# Editing a nanobody against a Paenibacillus lipoprotein

The target was a lipoprotein from Paenibacillus, or possibly one domain of it.

Target sequence: MKKYGLMLGMLLILILSACSQKEELPPYADSLTGSSEVLIRQEEASRTITDEQELSAMIAILNQGKSIEVPEEAQGINPATAKEAVLMHFPKVDLVYIGDGHVLSGLDGTYYEVPQDIEDYLKVK

Starting nanobody, numbered sequentially along the chain: QVQLVESGGALVQPGGSLRLSCAASGFSLSDQYVRWYRQAPGKEREWVAGMYLGSGSTSYEDSVKGRFTISRDDARNTVYLQMNSLKPEDTAVYYCNVSDYFFYWGQGTQVTVSS

Predicted structure:
């Protein structure tokens, strides 16, 4: 009984530590919460997403963002005006997708890596 | 040269009004998403209001709804924030930001609401 109680306590600590790491949202997450729409824009094409399920799925992917160094391809350019950039205009903040799971945040100018599944939501027609 | 200049901040009494200006040069505000943010001393910058100039659609933070209004003057390439019924908690430096240049932040314009 004593040995098993100690091992259970150590296991719970490890589980809590893992959950804590999942609770660290990127700084822009608060700005995405409660968004009723997003305007997706690439060059002159645009699409507005207003569907709650689609928005929630998209935001869940973006909230997995982890900060990274400035990608080599982005150094010395304005990524928001790049031809291939896809702008995500949320009510409170802009995020810019530059490919390969890389997102530039308009909140702090930091680059983040997100799952490439985000590309499923960034097609303009 | 691209510039974005905030102006119109002042010292006013509670209940007063101010109109802030966000003037752009070197690019057109057409089809931009223009947002106003504010930052009080020792606090994080917070979103206040936004306007998509492509459609004229606007949105506001809950605490300013009914008191603040975004408008635009396309001929002057300028967006305004009309602030009415000002309260001490509206005291902050106000910044405007545009979608294609969201990484640029100017000096802002100081609004102080005090007796």
């Amino acid at each position: 009984m004593k040995k098993y109680g100690l091992m259970l306590g150590m296991l719970l600590i490890l589980i809590l530590s893992a959950c804590s790491q999942k609770e660290e949202l990127p700084p822009y997450a608060d700005s995405l919460t409660g968004s009723s729409e997003v305007l997706i824009r690439q060059e002159e094409a645009s699409r507005t997403i207003t569907d709650e399920q689609e928005l929630s799925a998209m935001i869940a992917i973006l909230n997995q963002g982890k900060s990274i160094e400035v990608p080599e391809e982005a150094q010395g350019i304005n990524p928001a005006t790049a031809k291939e950039a896809v702008l995500m205009h949320f009510p409170k903040v802009d995020l810019v997708y530059i490919g390969d799971g890389h997102v530039l945040s308009g909140l702090d100018g930091t680059y983040y890596e997100v799952p490439q599944d985000i590309e499923d939501y960034l097609k303009v027609k | 040269q691209v510039q974005l200049v905030e102006s119109g901040g002042a010292l006013v009494q509670p209940g007063g009004s101010l109109r802030l200006s966000c003037a752009a040069s070197g690019f057109s505000l057409s089809d931009q998403y223009v947002r106003w943010y504010r930052q009080a001393p020792g606090k994080e910058r917070e979103w206040v209001a936004g306007m998509y100039l492509g459609s004229g659609s606007t949105s506001y933070e809950d605490s300013v709804k009914g008191r603040f209004t975004i408008s635009r003057d396309d001929a002057r390439n300028t967006v305004y924030l009309q602030m009415n019924s000002l309260k001490p908690e509206d005291t902050a430096v106000y910044y405007c930001n545009v979608s294609d240049y969201f990484f640029y932040w100017g000096q802002g314009t100081q609004v102080t609401v005090s007796s």

All structures and outcomes below were predicted computationally, and none has been tested in the laboratory.

## 1. Mutant F103A

With F103A, predicted binding stayed about the same. Phe103, in the nanobody's CDR3 loop, had rested against Asn78 in a loop of the target, whereas the much smaller alanine made no lasting contact. The ring's contact therefore seemed to contribute little. The starting nanobody remained the working design.

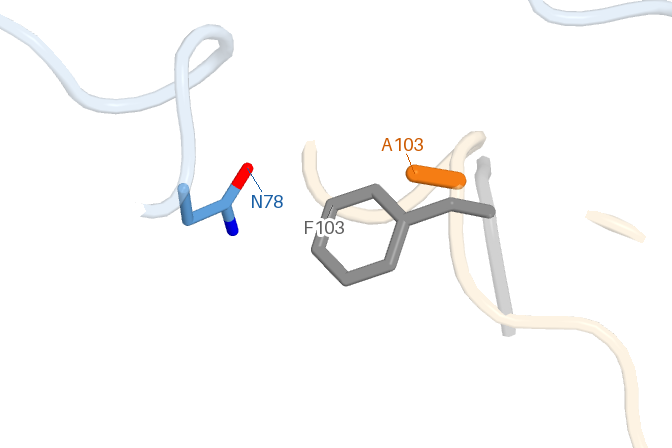
F103A beside the target's Asn78, with the old side chain in gray, the new one in orange and the target in blue. The close-ups each come from a single predicted structure, whose polar contacts are dashed; the discussion ignores those that don't recur across predictions.

## 2. Mutant D100S

D100S also left the modelled interaction essentially unchanged. Asp100 in CDR3 had formed a salt bridge with the target's Arg41, while serine only brushed the target's Asn78, Ala80 and Thr81. Surface salt bridges can be worth little, because both charges give up contact with water to pair, and that may have applied here. The edit was not kept.

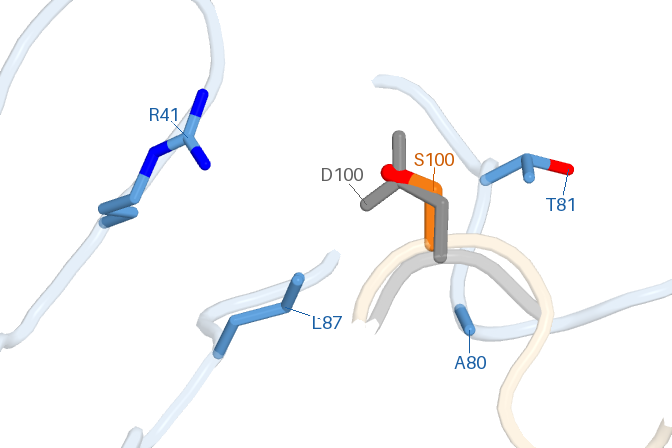
D100S with the target's Arg41, Ala80, Thr81 and Leu87.

## 3. Mutant R35I

The R35I mutant was predicted to bind more weakly. Arg35 in CDR1 had hydrogen-bonded to the backbone of the target's Phe90 and Pro91, lain against Lys92 and Val93, and formed a salt bridge with Asp94. With isoleucine, the nanobody could not be placed reliably on the target. A hydrocarbon side chain offers neither charge nor hydrogen bonds, which probably explained the loss. Arg35 stayed.

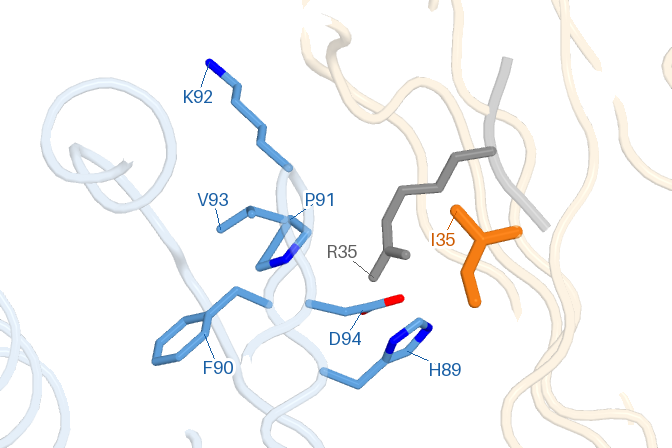
R35I with the target's stretch from His89 to Asp94.

## 4. Mutant G54P

G54P produced a better predicted binder. Neither glycine nor proline at this CDR2 position made a persistent contact with the target, so the contacts did not explain the gain. Proline restricts the backbone far more than glycine and may have steadied the loop. This mutant became the working design.

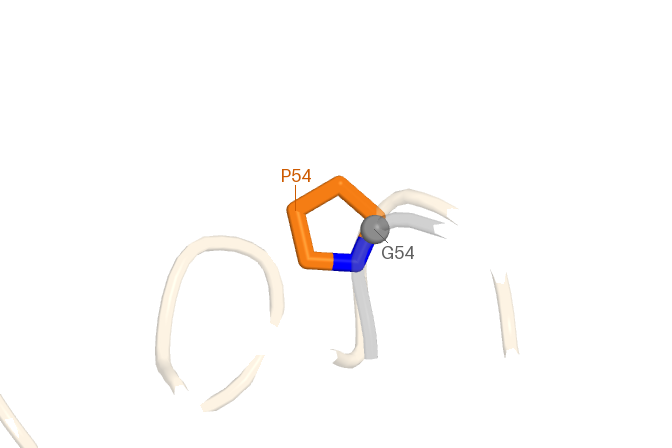
G54P, with no target residue near enough to be drawn.

## 5. Mutant Y101H

After Y101H, the modelled interaction was neither stronger nor weaker. Tyr101 in CDR3 had only grazed the target's Asn78, and histidine did the same. With so little contact, the choice of ring apparently mattered little, and the working design kept tyrosine.

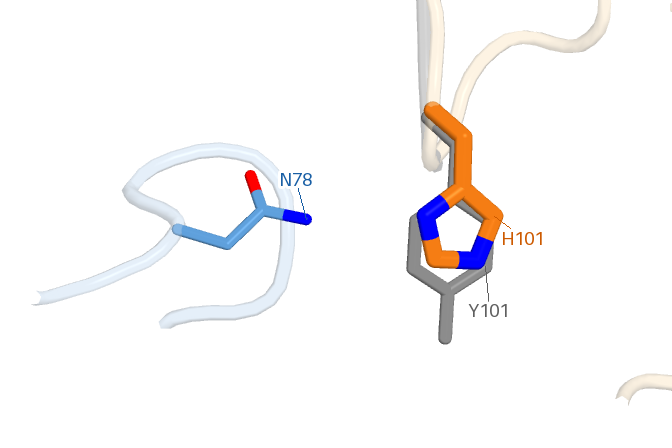
Y101H beside the target's Asn78.

## 6. Mutant Y52K

Y52K was predicted to bind about as well as the working design. Tyr52 in CDR2 had leaned on Leu39 in a target strand; lysine instead formed a salt bridge with the target's Glu37, and the nanobody shifted position.

The binder's Tyr33 gained a hydrogen bond to Glu37, and its Arg35 and Ser99 gained contacts with the target's Pro91 and His89, respectively. However, framework residue Trp47 lost its hold on Pro91, and the binder's Asp100 lost a backbone hydrogen bond to the target's Asn78. Gains and losses appeared to cancel, and the edit was left behind.

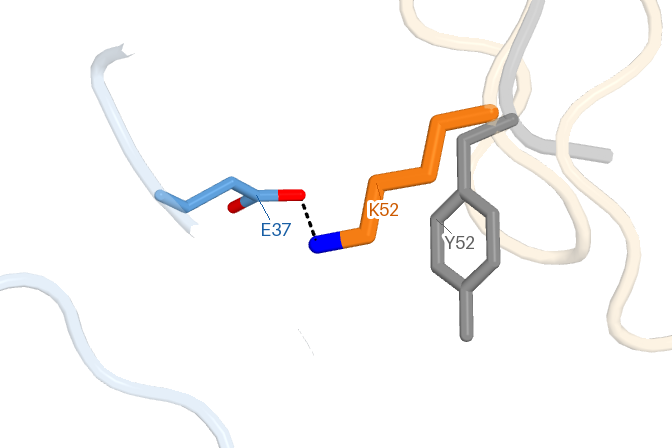
Y52K with the target's Glu37, the old binder overlaid on the new pose.

## 7. Mutant S99K

The modelled interaction got weaker with S99K. Ser99 in CDR3 had sat in light contact with the target's Ala80, His89 and Asp94. The lysine mutant had no dependable binding pose, leaving the cause uncertain. One possibility was that a positive charge fitted poorly in a partly enclosed spot, near target residues that the binder's Arg35 already engaged. Serine was retained.

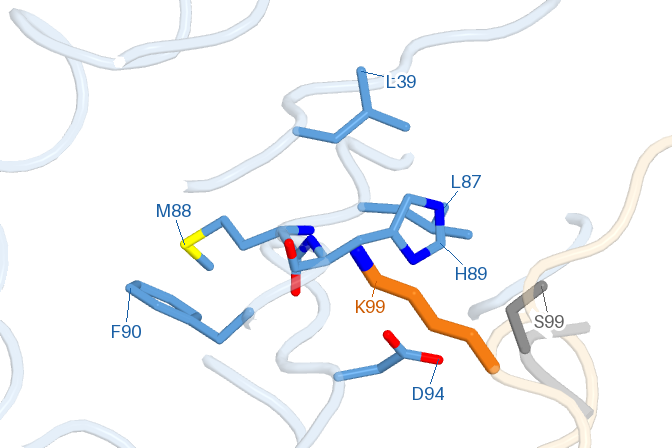
S99K overlaid on the earlier design's pose, with the target's Leu39, Leu87, Met88, His89, Phe90 and Asp94.

## 8. Mutant R35V

R35V made a far poorer predicted binder. In place of arginine's bonds to the target's Phe90, Pro91 and Asp94, there was no trustworthy arrangement of the two proteins. Valine is nonpolar like isoleucine and shorter still, so it presumably supplied neither the polar bonds nor much compensating contact. The edit was discarded.

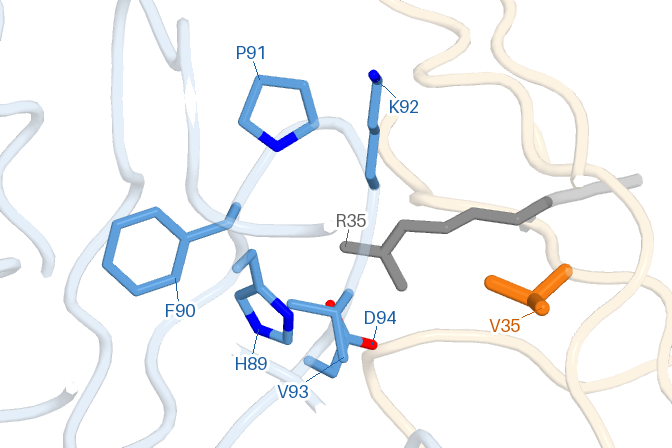
R35V with the target's residues His89 to Asp94.

## 9. Mutant R35K

The R35K mutant was predicted to bind worse. Although lysine preserved the positive charge, it too left the nanobody's placement uncertain, which suggested that charge alone was insufficient. Arginine's flat guanidinium group can donate hydrogen bonds across a wider span than lysine's amine, and was probably better able to engage the target's backbone and Asp94 together. The working design did not change.

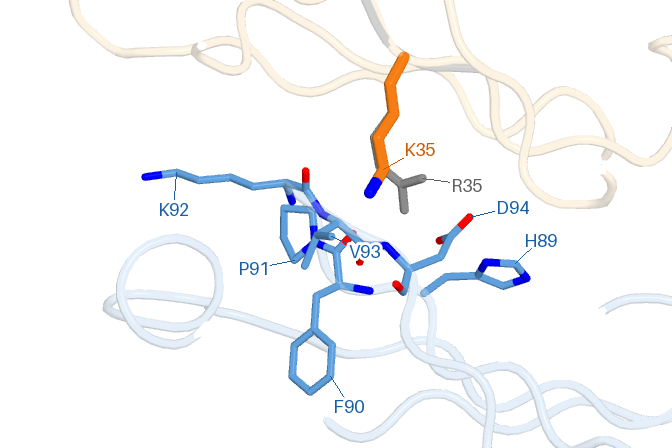
R35K overlaid on the earlier design's pose, with the target's residues His89 to Asp94.

## 10. Mutant R35G

With R35G, the modelled interaction got much weaker. Glycine left no side chain to reach the target's segment from Phe90 to Asp94, and again no credible pose emerged. Taken together, the edits at this position implied that Arg35 anchored the nanobody through a combination of reach, charge and hydrogen bonding. It remained in place.

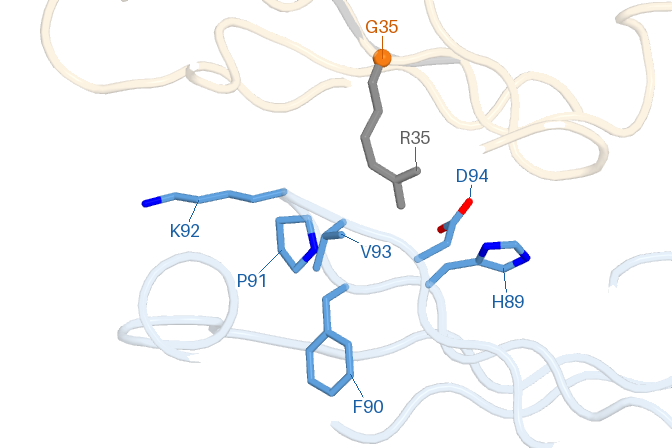
R35G with the target's segment from His89 to Asp94.

## 11. Mutant Y52N

Y52N was predicted to bind more tightly. Where Tyr52 had simply rested on the target's Leu39, asparagine kept that contact and added hydrogen bonds to the target's Glu37 and Thr48. A compact amide, able both to donate and to accept hydrogen bonds, seemed to suit this polar patch better than a large ring or a long lysine.

Elsewhere, the binder's Asp31 gained a salt bridge with the target's Arg41, and its Tyr33 gained a hydrogen bond to Glu37 and contact with Leu39. The binder's Arg35 and Trp47 lost packing against the target's Val93 and Pro91, respectively, and its Asp100 lost the backbone bond to Asn78. Y52N joined G54P in the working design.

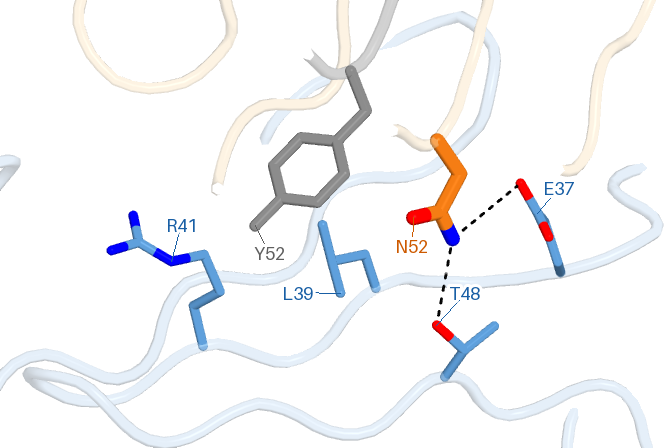
Y52N with the target's Glu37, Leu39, Arg41 and Thr48.

## 12. Mutant Y33R

The Y33R mutant was predicted to bind much more weakly. Tyr33 in CDR1 had covered the target's Leu39, His89, Phe90 and Pro91 while hydrogen-bonding to Glu37. Arginine held no stable contact, probably because a flexible, charged chain was a poor match for this largely nonpolar surface.

The disruption spread: the binder's Asp31, Trp47 and Asn52 lost their bonds to the target's Arg41, Pro91 and Glu37, respectively. New contacts from the binder's Arg35 to Val93 and its framework Tyr37 to Leu107 evidently did not compensate. The edit was dropped.

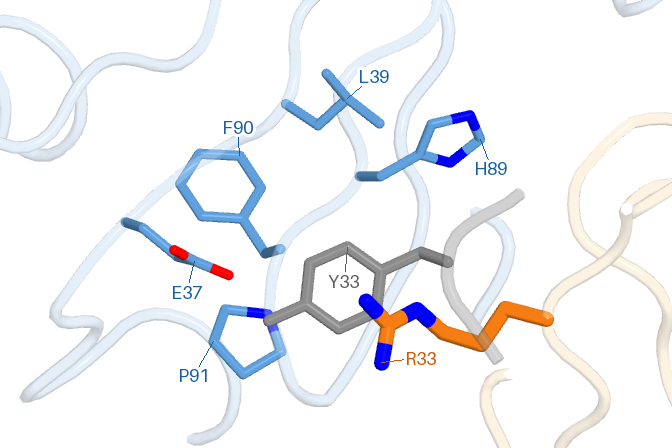
Y33R with the target's Glu37, Leu39, His89, Phe90 and Pro91.

## 13. Mutant Y33L

Y33L gave a poorer predicted binder, though the decline was smaller than with arginine. Of tyrosine's partners on the target, leucine reached only His89. The binder's Asp100 gained contact with the target's Arg41, but its Trp47 and Asn52 lost hydrogen bonds to Pro91 and Thr48, respectively. Hydrophobicity alone seemed inadequate, and the site probably needed the breadth of a ring. Tyr33 was kept.

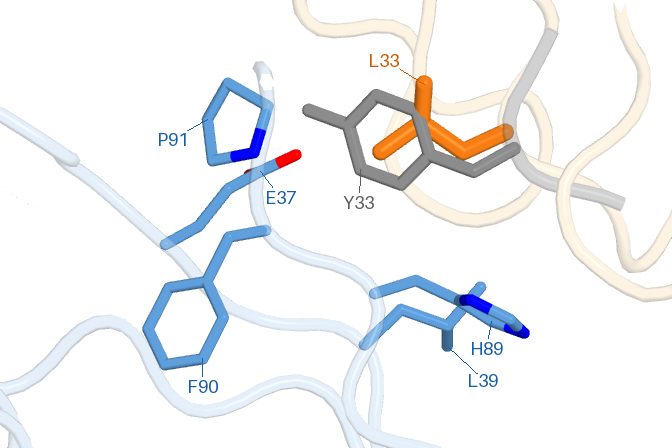
Y33L with the target's Glu37, Leu39, His89, Phe90 and Pro91.

## 14. Mutant D31F

The modelled interaction got stronger with D31F. Asp31 in CDR1 had touched the target's Arg41 and formed a salt bridge with it. Phenylalanine gave up the bridge but lay against both Arg41 and the target's Glu44, and hydrogen-bonded to Arg41 through its backbone.

Charged side chains have nonpolar stems that a ring can cover, and removing a negative charge near Glu44 may also have helped. D31F was carried into the working design.

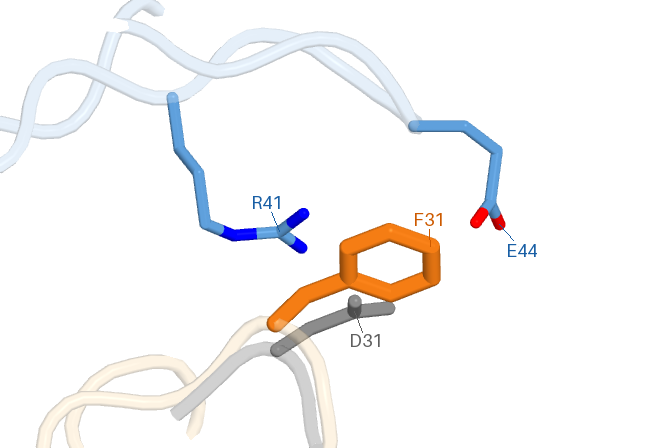
D31F with the target's Arg41 and Glu44.

## 15. Mutant F103G

F103G made no appreciable difference to predicted binding. By this stage the binder's Phe103 only skimmed the target's Asn78, and glycine had no lasting contact. As with alanine, the result suggested that this side chain was dispensable. The working design kept phenylalanine.

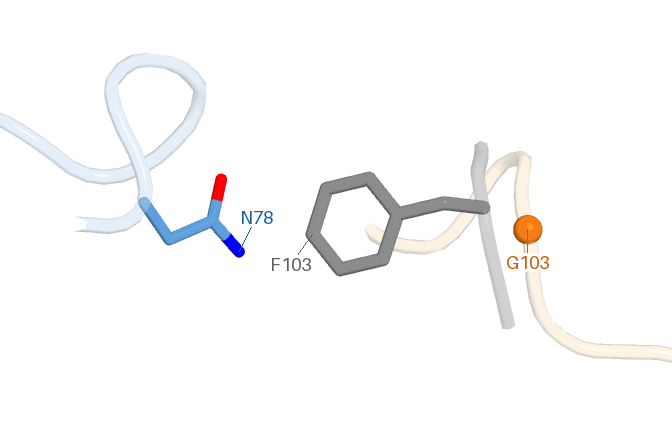
F103G beside the target's Asn78.

## 16. Mutant S59T, S99Y, F102P

The mutant combining S59T, S99Y and F102P was predicted to bind better. In CDR2, Thr59 settled against the target's Pro91, which serine had scarcely reached. In CDR3, Ser99 had touched and hydrogen-bonded to the target's His89; tyrosine lay across Leu87 and His89 and hydrogen-bonded to Arg41. Bulk alone was thus unlikely to have been lysine's problem at this position. Phe102 had contacted the target's Asp94, Val96 and Gly106, whereas proline met Asn78 instead.

The binder's Gln32 gained a hydrogen bond to the target's Arg41, and its Arg35 gained packing and a backbone bond at Val93. Its Phe31 lost packing against Arg41, and its Tyr33 let go of Glu37. Because the edits came together, none could be credited individually. All three entered the working design.

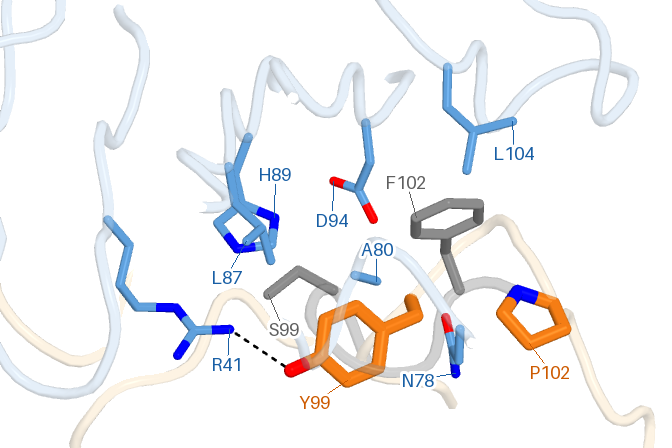
S99Y and F102P with the target's Arg41, Asn78, Ala80, Leu87, His89, Asp94 and Leu104.

## The resulting design

The best design overall carried D31F, Y52N, G54P, S59T, S99Y and F102P. It was predicted to bind far more tightly than the starting nanobody, and its interface was modelled with confidence.

Final sequence: QVQLVESGGALVQPGGSLRLSCAASGFSLSFQYVRWYRQAPGKEREWVAGMNLPSGSTTYEDSVKGRFTISRDDARNTVYLQMNSLKPEDTAVYYCNVYDYPFYWGQGTQVTVSS

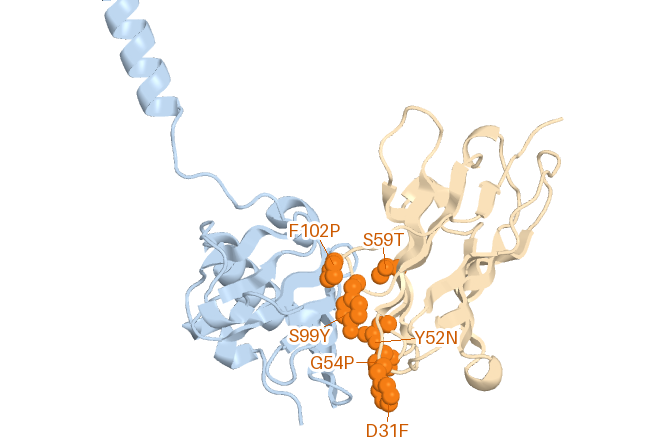
The whole final complex, with the target in pale blue, the binder in pale orange and the side chains changed from the start as orange spheres.

## What this target wants from a binder

The predictions favored two binder residues in particular. Arginine at position 35 bonded to the target's backbone at Phe90, Pro91 and Val93 and paired with Asp94, with the binder's Trp47 alongside at Pro91 and Lys92. Tyrosine at position 33 spread its ring over the target's Leu39, His89 and Pro91.

Around that core, they favored a small polar asparagine at binder position 52 for the target's Glu37 and Thr48, an aromatic phenylalanine at 31 near Arg41 and Glu44, and proline at 54, which ended up touching Leu39. The binder's Thr59, Tyr99 and Pro102 were supported only as a set. In that setting, its Asp100 and Tyr101 lay against the target around Gly106, although Asp100 sat close to the like charge of Asp94. The side chain at binder position 103 mattered little.

The predictions argued against replacing Arg35, even with lysine, against exchanging Tyr33 for a charged or aliphatic residue, and against lysine at binder position 99. Apart from the Arg35 anchor, they favored close packing and well-placed hydrogen bonds over additional salt bridges.